Biochemist: The target is an archaeal K Homology domain-containing protein.

Target sequence: MRVRRLRIPKERIGSVIGPDGEVKNRLEKETETEIDLDSETGEVIVKSSEEKPLQALAACDIIKAVGRGFSPEHAFNLLDDDMYLEVIDITRYTGGSEKAKSRLKGRVIGRGGRTRQAIEENAEVFVSIYGKSIAIIGGPERLQIAREAIAMLLDGAPHSAVYKFLEQKRRELKKRPDLWKK

Starting minibinder sequence: MTYKKMKELFLEVVKKLGLEKKKEIYPYNFEKIPKRFYRYYKDEDDPEKVYNALEKYIDRKFR

Structural biologist: All the structures and effects on binding discussed here are computed, not measured.

Biochemist: Would Y40D, in the binder's third helix, likely compromise its hold on the target?

Structural biologist: Yes, the predicted hold weakens. Neither the starting design nor this one settles into a reliable position on the target, so there are no contacts to explain why. We keep the starting design.

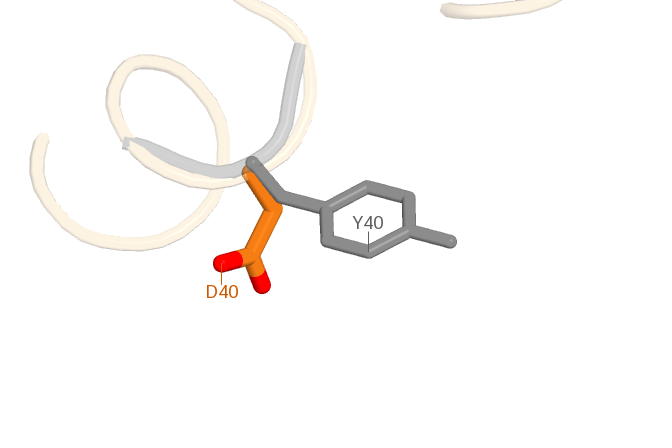
Y40D with the old binder laid onto the new pose, old side chain gray and new orange; target residues, blue in these close-ups, are too distant to draw. Only one of the repeated predictions is pictured each time, with dashes for its possible hydrogen bonds; the text follows the consensus of the predictions, so the two can differ.

Biochemist: If we make I25K, K32Y and R63N together, does the binder hold on any differently?

Structural biologist: Yes, it is predicted to hold on better, and this becomes the best design so far. A definite pose emerges, with the binder's Y32, in helix 3, lying against the target's Y84, P140, L143 and Q144 and hydrogen bonding to Q144. Tyrosine suits such a patch, offering a ring for the nonpolar surface and a polar tip. The binder's K25, in helix 2, and N63, at its end, make no consistent contact. Y32 is a plausible contributor, but the three swaps can't be separated.

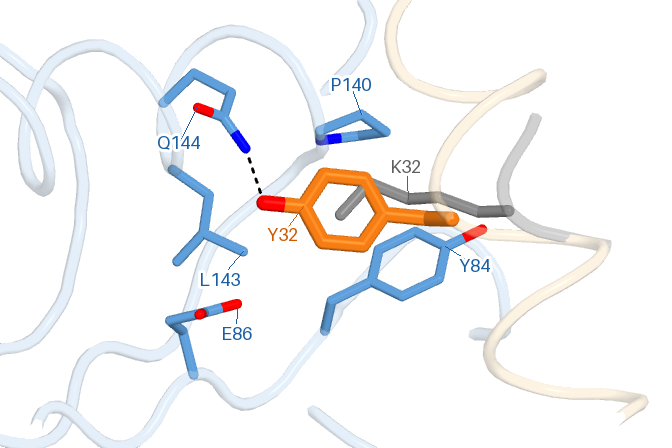
K32Y with the target's Y84, E86, P140, L143 and Q144.

Biochemist: Would adding M6L to the best design so far improve our hit?

Structural biologist: Yes, it is a predicted improvement, and we keep it. Neither side chain at this helix 1 position has lasting contact with the target. Elsewhere, the target's R2 loses both a salt bridge with the binder's E44 and an unfavorable neighbor, the binder's K49. Those opposing changes don't clearly explain the gain.

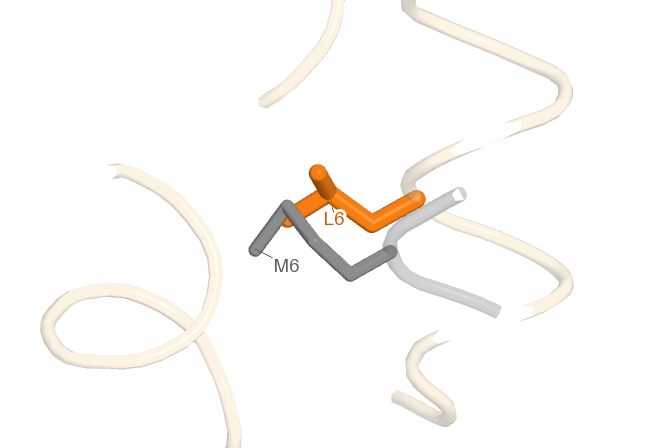
M6L, with no target residue near enough to draw.

Biochemist: Would I58F make a stronger or a weaker candidate?

Structural biologist: Much stronger, the predictions suggest, so it carries forward. Position 58, in helix 4, has no regular contact with the target before or after. However, the binder's Y26 gains hydrogen bonds to the backbone of the target's L179 and W180, while the binder's Y57 loses its hydrogen bond and packing with the target's D81. Perhaps the larger ring changes the binder's internal packing and so how it meets the target.

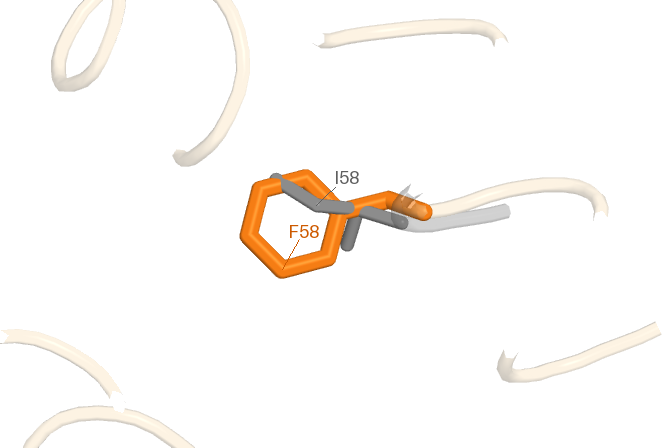
I58F, with no target residue within drawing range.

Biochemist: Will the target be bound less tightly after F30S?

Structural biologist: Yes, far less tightly in the prediction, so F30 stays. That helix 3 ring rests against the target's W180, and with serine the binder no longer has a dependable pose at all. A small polar side chain probably cannot replace the broad nonpolar surface that phenylalanine offers a tryptophan.

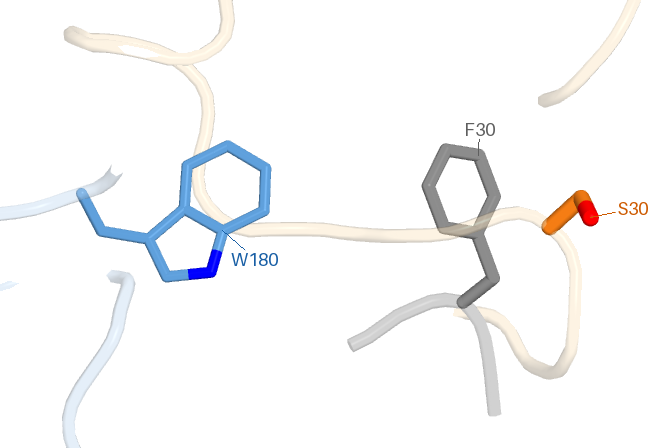
F30S with the target's W180.

Biochemist: Would R36H, also in helix 3, likely compromise the hold?

Structural biologist: Yes, the expected loss is large, and we drop it. The binder's R36 lies along the target's L54 and Y84 and hydrogen bonds to the backbone of its D81 and M83. Histidine touches the target's L57 and Y84 but makes neither bond, probably because it lacks arginine's reach.

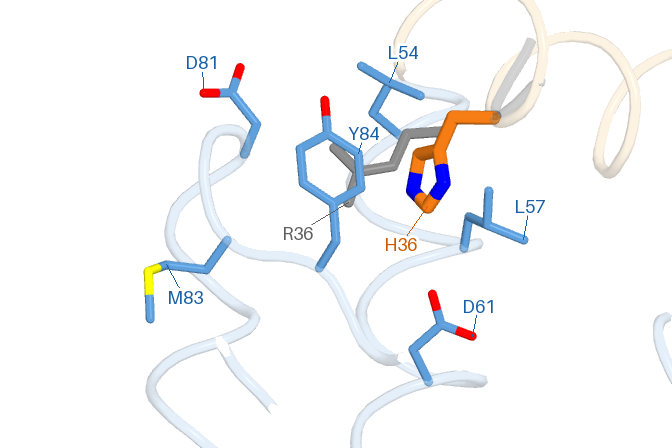
R36H with the target's L54, L57, D61, D81, M83 and Y84.

Biochemist: With R36K and K61Q together, does the binder hold on any differently?

Structural biologist: Yes, it loses much of its predicted hold, so neither swap stays. The binder's K36 packs against the target's L54, L57 and Y84 and retains the backbone bond to D81, but not to M83. In helix 4, the binder's K61 forms salt bridges with the target's D81 and D82 and leans on W180; neutral glutamine trades all that for hydrogen bonds to D81 and K181. The binder's Y26 also loses its bond to W180. Either swap, or both, could be responsible.

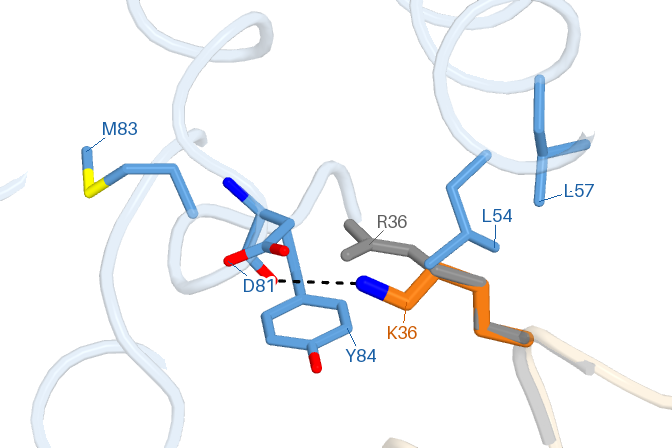
R36K with the target's L54, L57, D81, M83 and Y84.

Biochemist: Would replacing the best design so far with the R36F variant improve our hit?

Structural biologist: No, that is a major predicted setback. Phenylalanine covers the target's L54, L57 and Y84, but cannot donate arginine's hydrogen bonds. Other contacts shift too: the binder's K22 moves from the target's W180 to L179, its K25 meets P177, and its Y26 loses the bond to L179. The added packing apparently doesn't compensate, so we keep arginine.

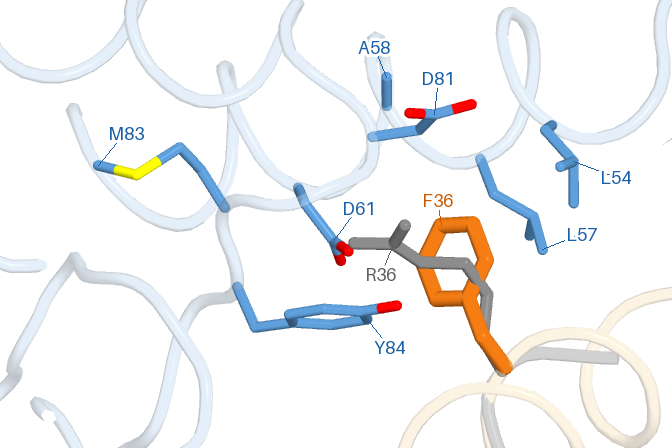
R36F with the target's L54, L57, A58, D61, D81, M83 and Y84.

Biochemist: Would K61R make a stronger or a weaker candidate?

Structural biologist: Weaker, by the predictions, so lysine stays. Arginine preserves the salt bridges to the target's D81 and D82 and the contact with W180, and the binder's R60 even gains a bridge to D81. The binder's K22 does lose its hydrogen bond to the target's W180 backbone. That may matter, but the local contacts don't explain the decline.

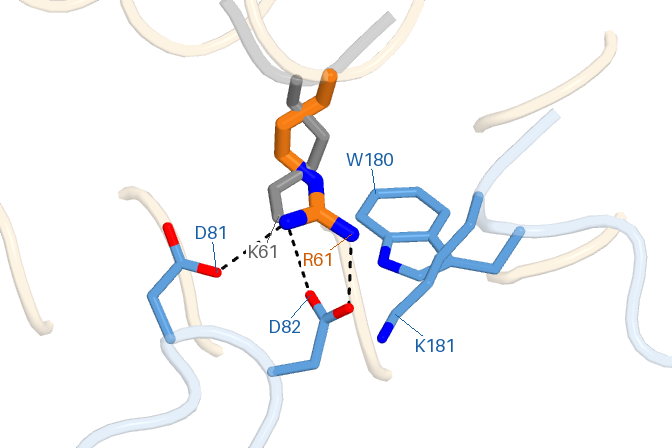
K61R with the target's D81, D82, W180 and K181.

Biochemist: Will the target be bound less tightly after R36N?

Structural biologist: Yes, binding is expected to loosen, and we set it aside. Of arginine's contacts with the target, asparagine keeps only Y84, losing L54 and both backbone bonds. Its amide can donate hydrogen bonds, but is presumably too short to reach these partners.

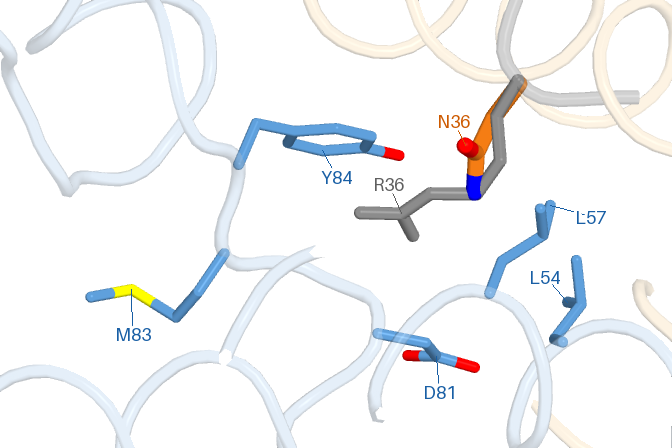
R36N with the target's L54, L57, D81, M83 and Y84.

Biochemist: Would R36S likely compromise the hold?

Structural biologist: Yes, severely in the prediction, so it isn't kept. Serine only grazes the target's L54, L57 and Y84 and makes neither backbone bond, so it seems too small for either of arginine's jobs. The binder's E44 also comes close to the target's E50, pairing two negative charges.

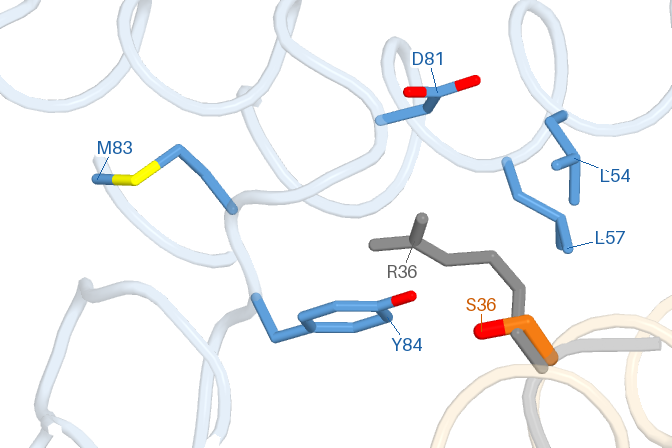
R36S with the target's L54, L57, D81, M83 and Y84.

Biochemist: If we put in R36L, does the binder hold on any differently?

Structural biologist: Yes, its computed hold falls sharply, and arginine remains. Leucine nestles against the target's L54 and L57, but gives up Y84 and both backbone bonds. None of these replacements reproduces that pair of bonds, which suggests the site needs a long side chain with several donors at its tip.

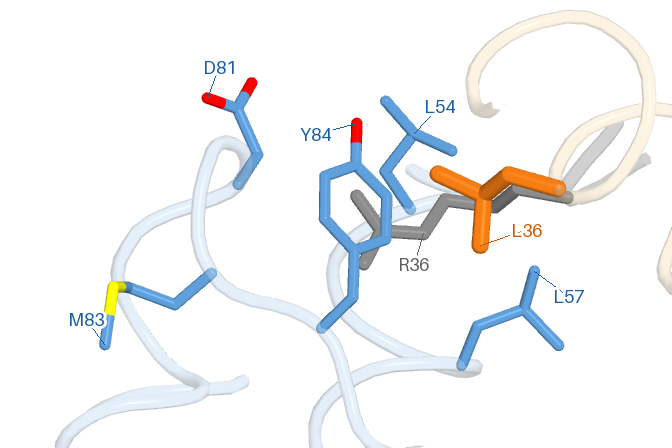
R36L with the target's L54, L57, D81, M83 and Y84.

Biochemist: Would adding Y28D and P34A, both in helix 3, improve our hit?

Structural biologist: Yes, it is a predicted improvement, and both carry forward. The binder's Y28 lies against the target's P140, E141 and Q144, whereas aspartate packs only against P140 and brings its negative charge near E141. That hardly explains a gain. Position 34 makes no stable target contact either way, though alanine generally suits a helix better than proline. The binder's Y57 also regains its hydrogen bond to the target's D81. Neither swap can be credited alone.

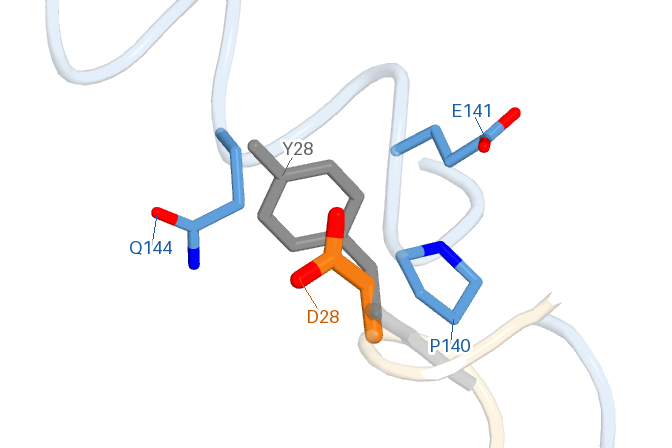
Y28D with the target's P140, E141 and Q144.

Biochemist: Would K22E, in helix 2, make a stronger or a weaker candidate?

Structural biologist: Weaker, the predictions say, so we keep K22. The lysine packs against the target's W180 and hydrogen bonds to its backbone; glutamate rests on L179 instead. The binder's Y26 loses its packing with W180 and its bonds to L179 and W180, bonding to the target's P177 backbone, while the binder's N29 and F30 pick up L179. Glutamate cannot donate lysine's hydrogen bond, which may let this target loop slip into a less favorable arrangement.

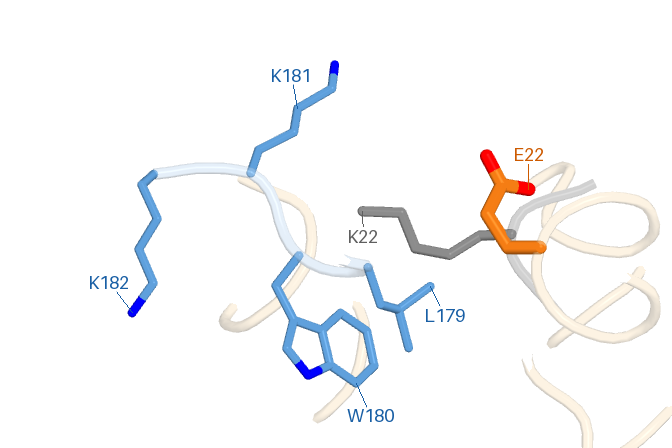
K22E with the target's L179, W180, K181 and K182.

Biochemist: Will the target be bound less tightly after Y40V?

Structural biologist: No, it is predicted to be bound more tightly, and valine stays. The binder's Y40 contacts the target's R2, R4, P53 and L57, with hydrogen bonds involving backbone at R2 and R4. Valine touches just P53. Elsewhere, the repulsive pairing of the binder's D28 with the target's E141 disappears, as does a salt bridge between the binder's K49 and the target's E50. A compact nonpolar group may seat better here, though the contacts don't establish that. Smallness alone may not suffice, since aspartate fared worse, albeit in the starting design.

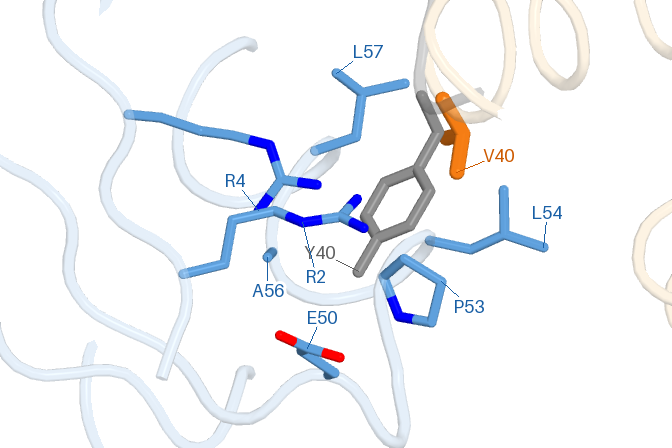
Y40V with the target's R2, R4, E50, P53, L54, A56 and L57.

Biochemist: Would K22D, R39S and Y41E together likely compromise the hold?

Structural biologist: Yes, the predicted hold is far weaker, and we keep none of them. No trustworthy pose remains. The swaps remove the binder's K22, with its bond to the target's W180, and two helix 3 residues: R39, which lies against the target's L57 and salt bridges to D61 despite nearby K64, and Y41, which just brushes the target's P53. Losing the two positive side chains could be costly, but the blame can't be divided.

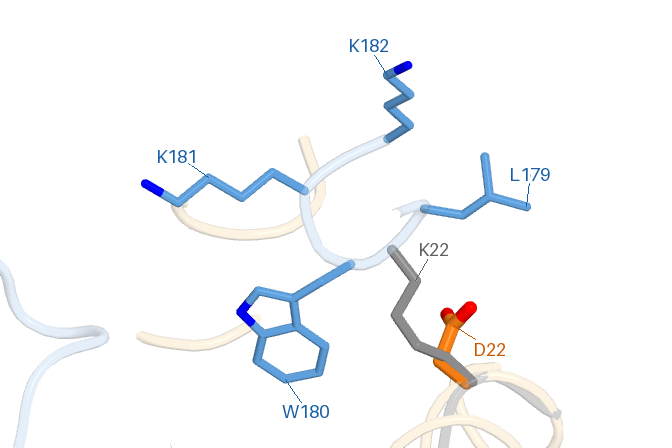
K22D, with the variant laid onto the earlier design's pose, beside the target's L179, W180, K181 and K182.

Biochemist: Which design comes out best overall?

Structural biologist: The one carrying M6L, I25K, Y28D, K32Y, P34A, Y40V, I58F and R63N. It has a confidently modelled interface and is predicted to bind far better than the starting design.

Final sequence: MTYKKLKELFLEVVKKLGLEKKKEKYPDNFEYIAKRFYRVYKDEDDPEKVYNALEKYFDRKFN

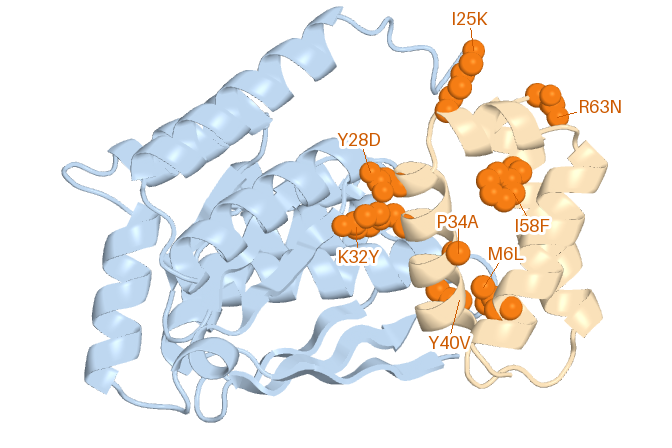
The whole final complex, with the target pale blue, the binder pale orange and side chains that differ from the start as orange spheres.

Biochemist: So what does this target want from a binder?

Structural biologist: The predictions favor surrounding the target's W180 with large nonpolar groups, here the binder's F30, Y26, I33 and F62, while the binder's K22 and Y26 hydrogen bond to that loop's backbone. They favor arginine at binder position 36, spanning the target's L54 and Y84 to reach the backbone of D81 and M83, and lysine at 61, facing the target's D81 and D82.

In the best design, the binder's Y32 also covers the target's patch around Y84 and P140 and bonds to E86 and Q144, while its R39 pairs with the target's D61, though neither is tested alone. Away from the interface, the predictions prefer leucine at binder position 6 and phenylalanine at 58, and at 40 they prefer valine against the target's P53.

They argue against replacing the binder's R36, shrinking F30 to serine, making position 22 acidic, or assuming that arginine can stand in for lysine at 61.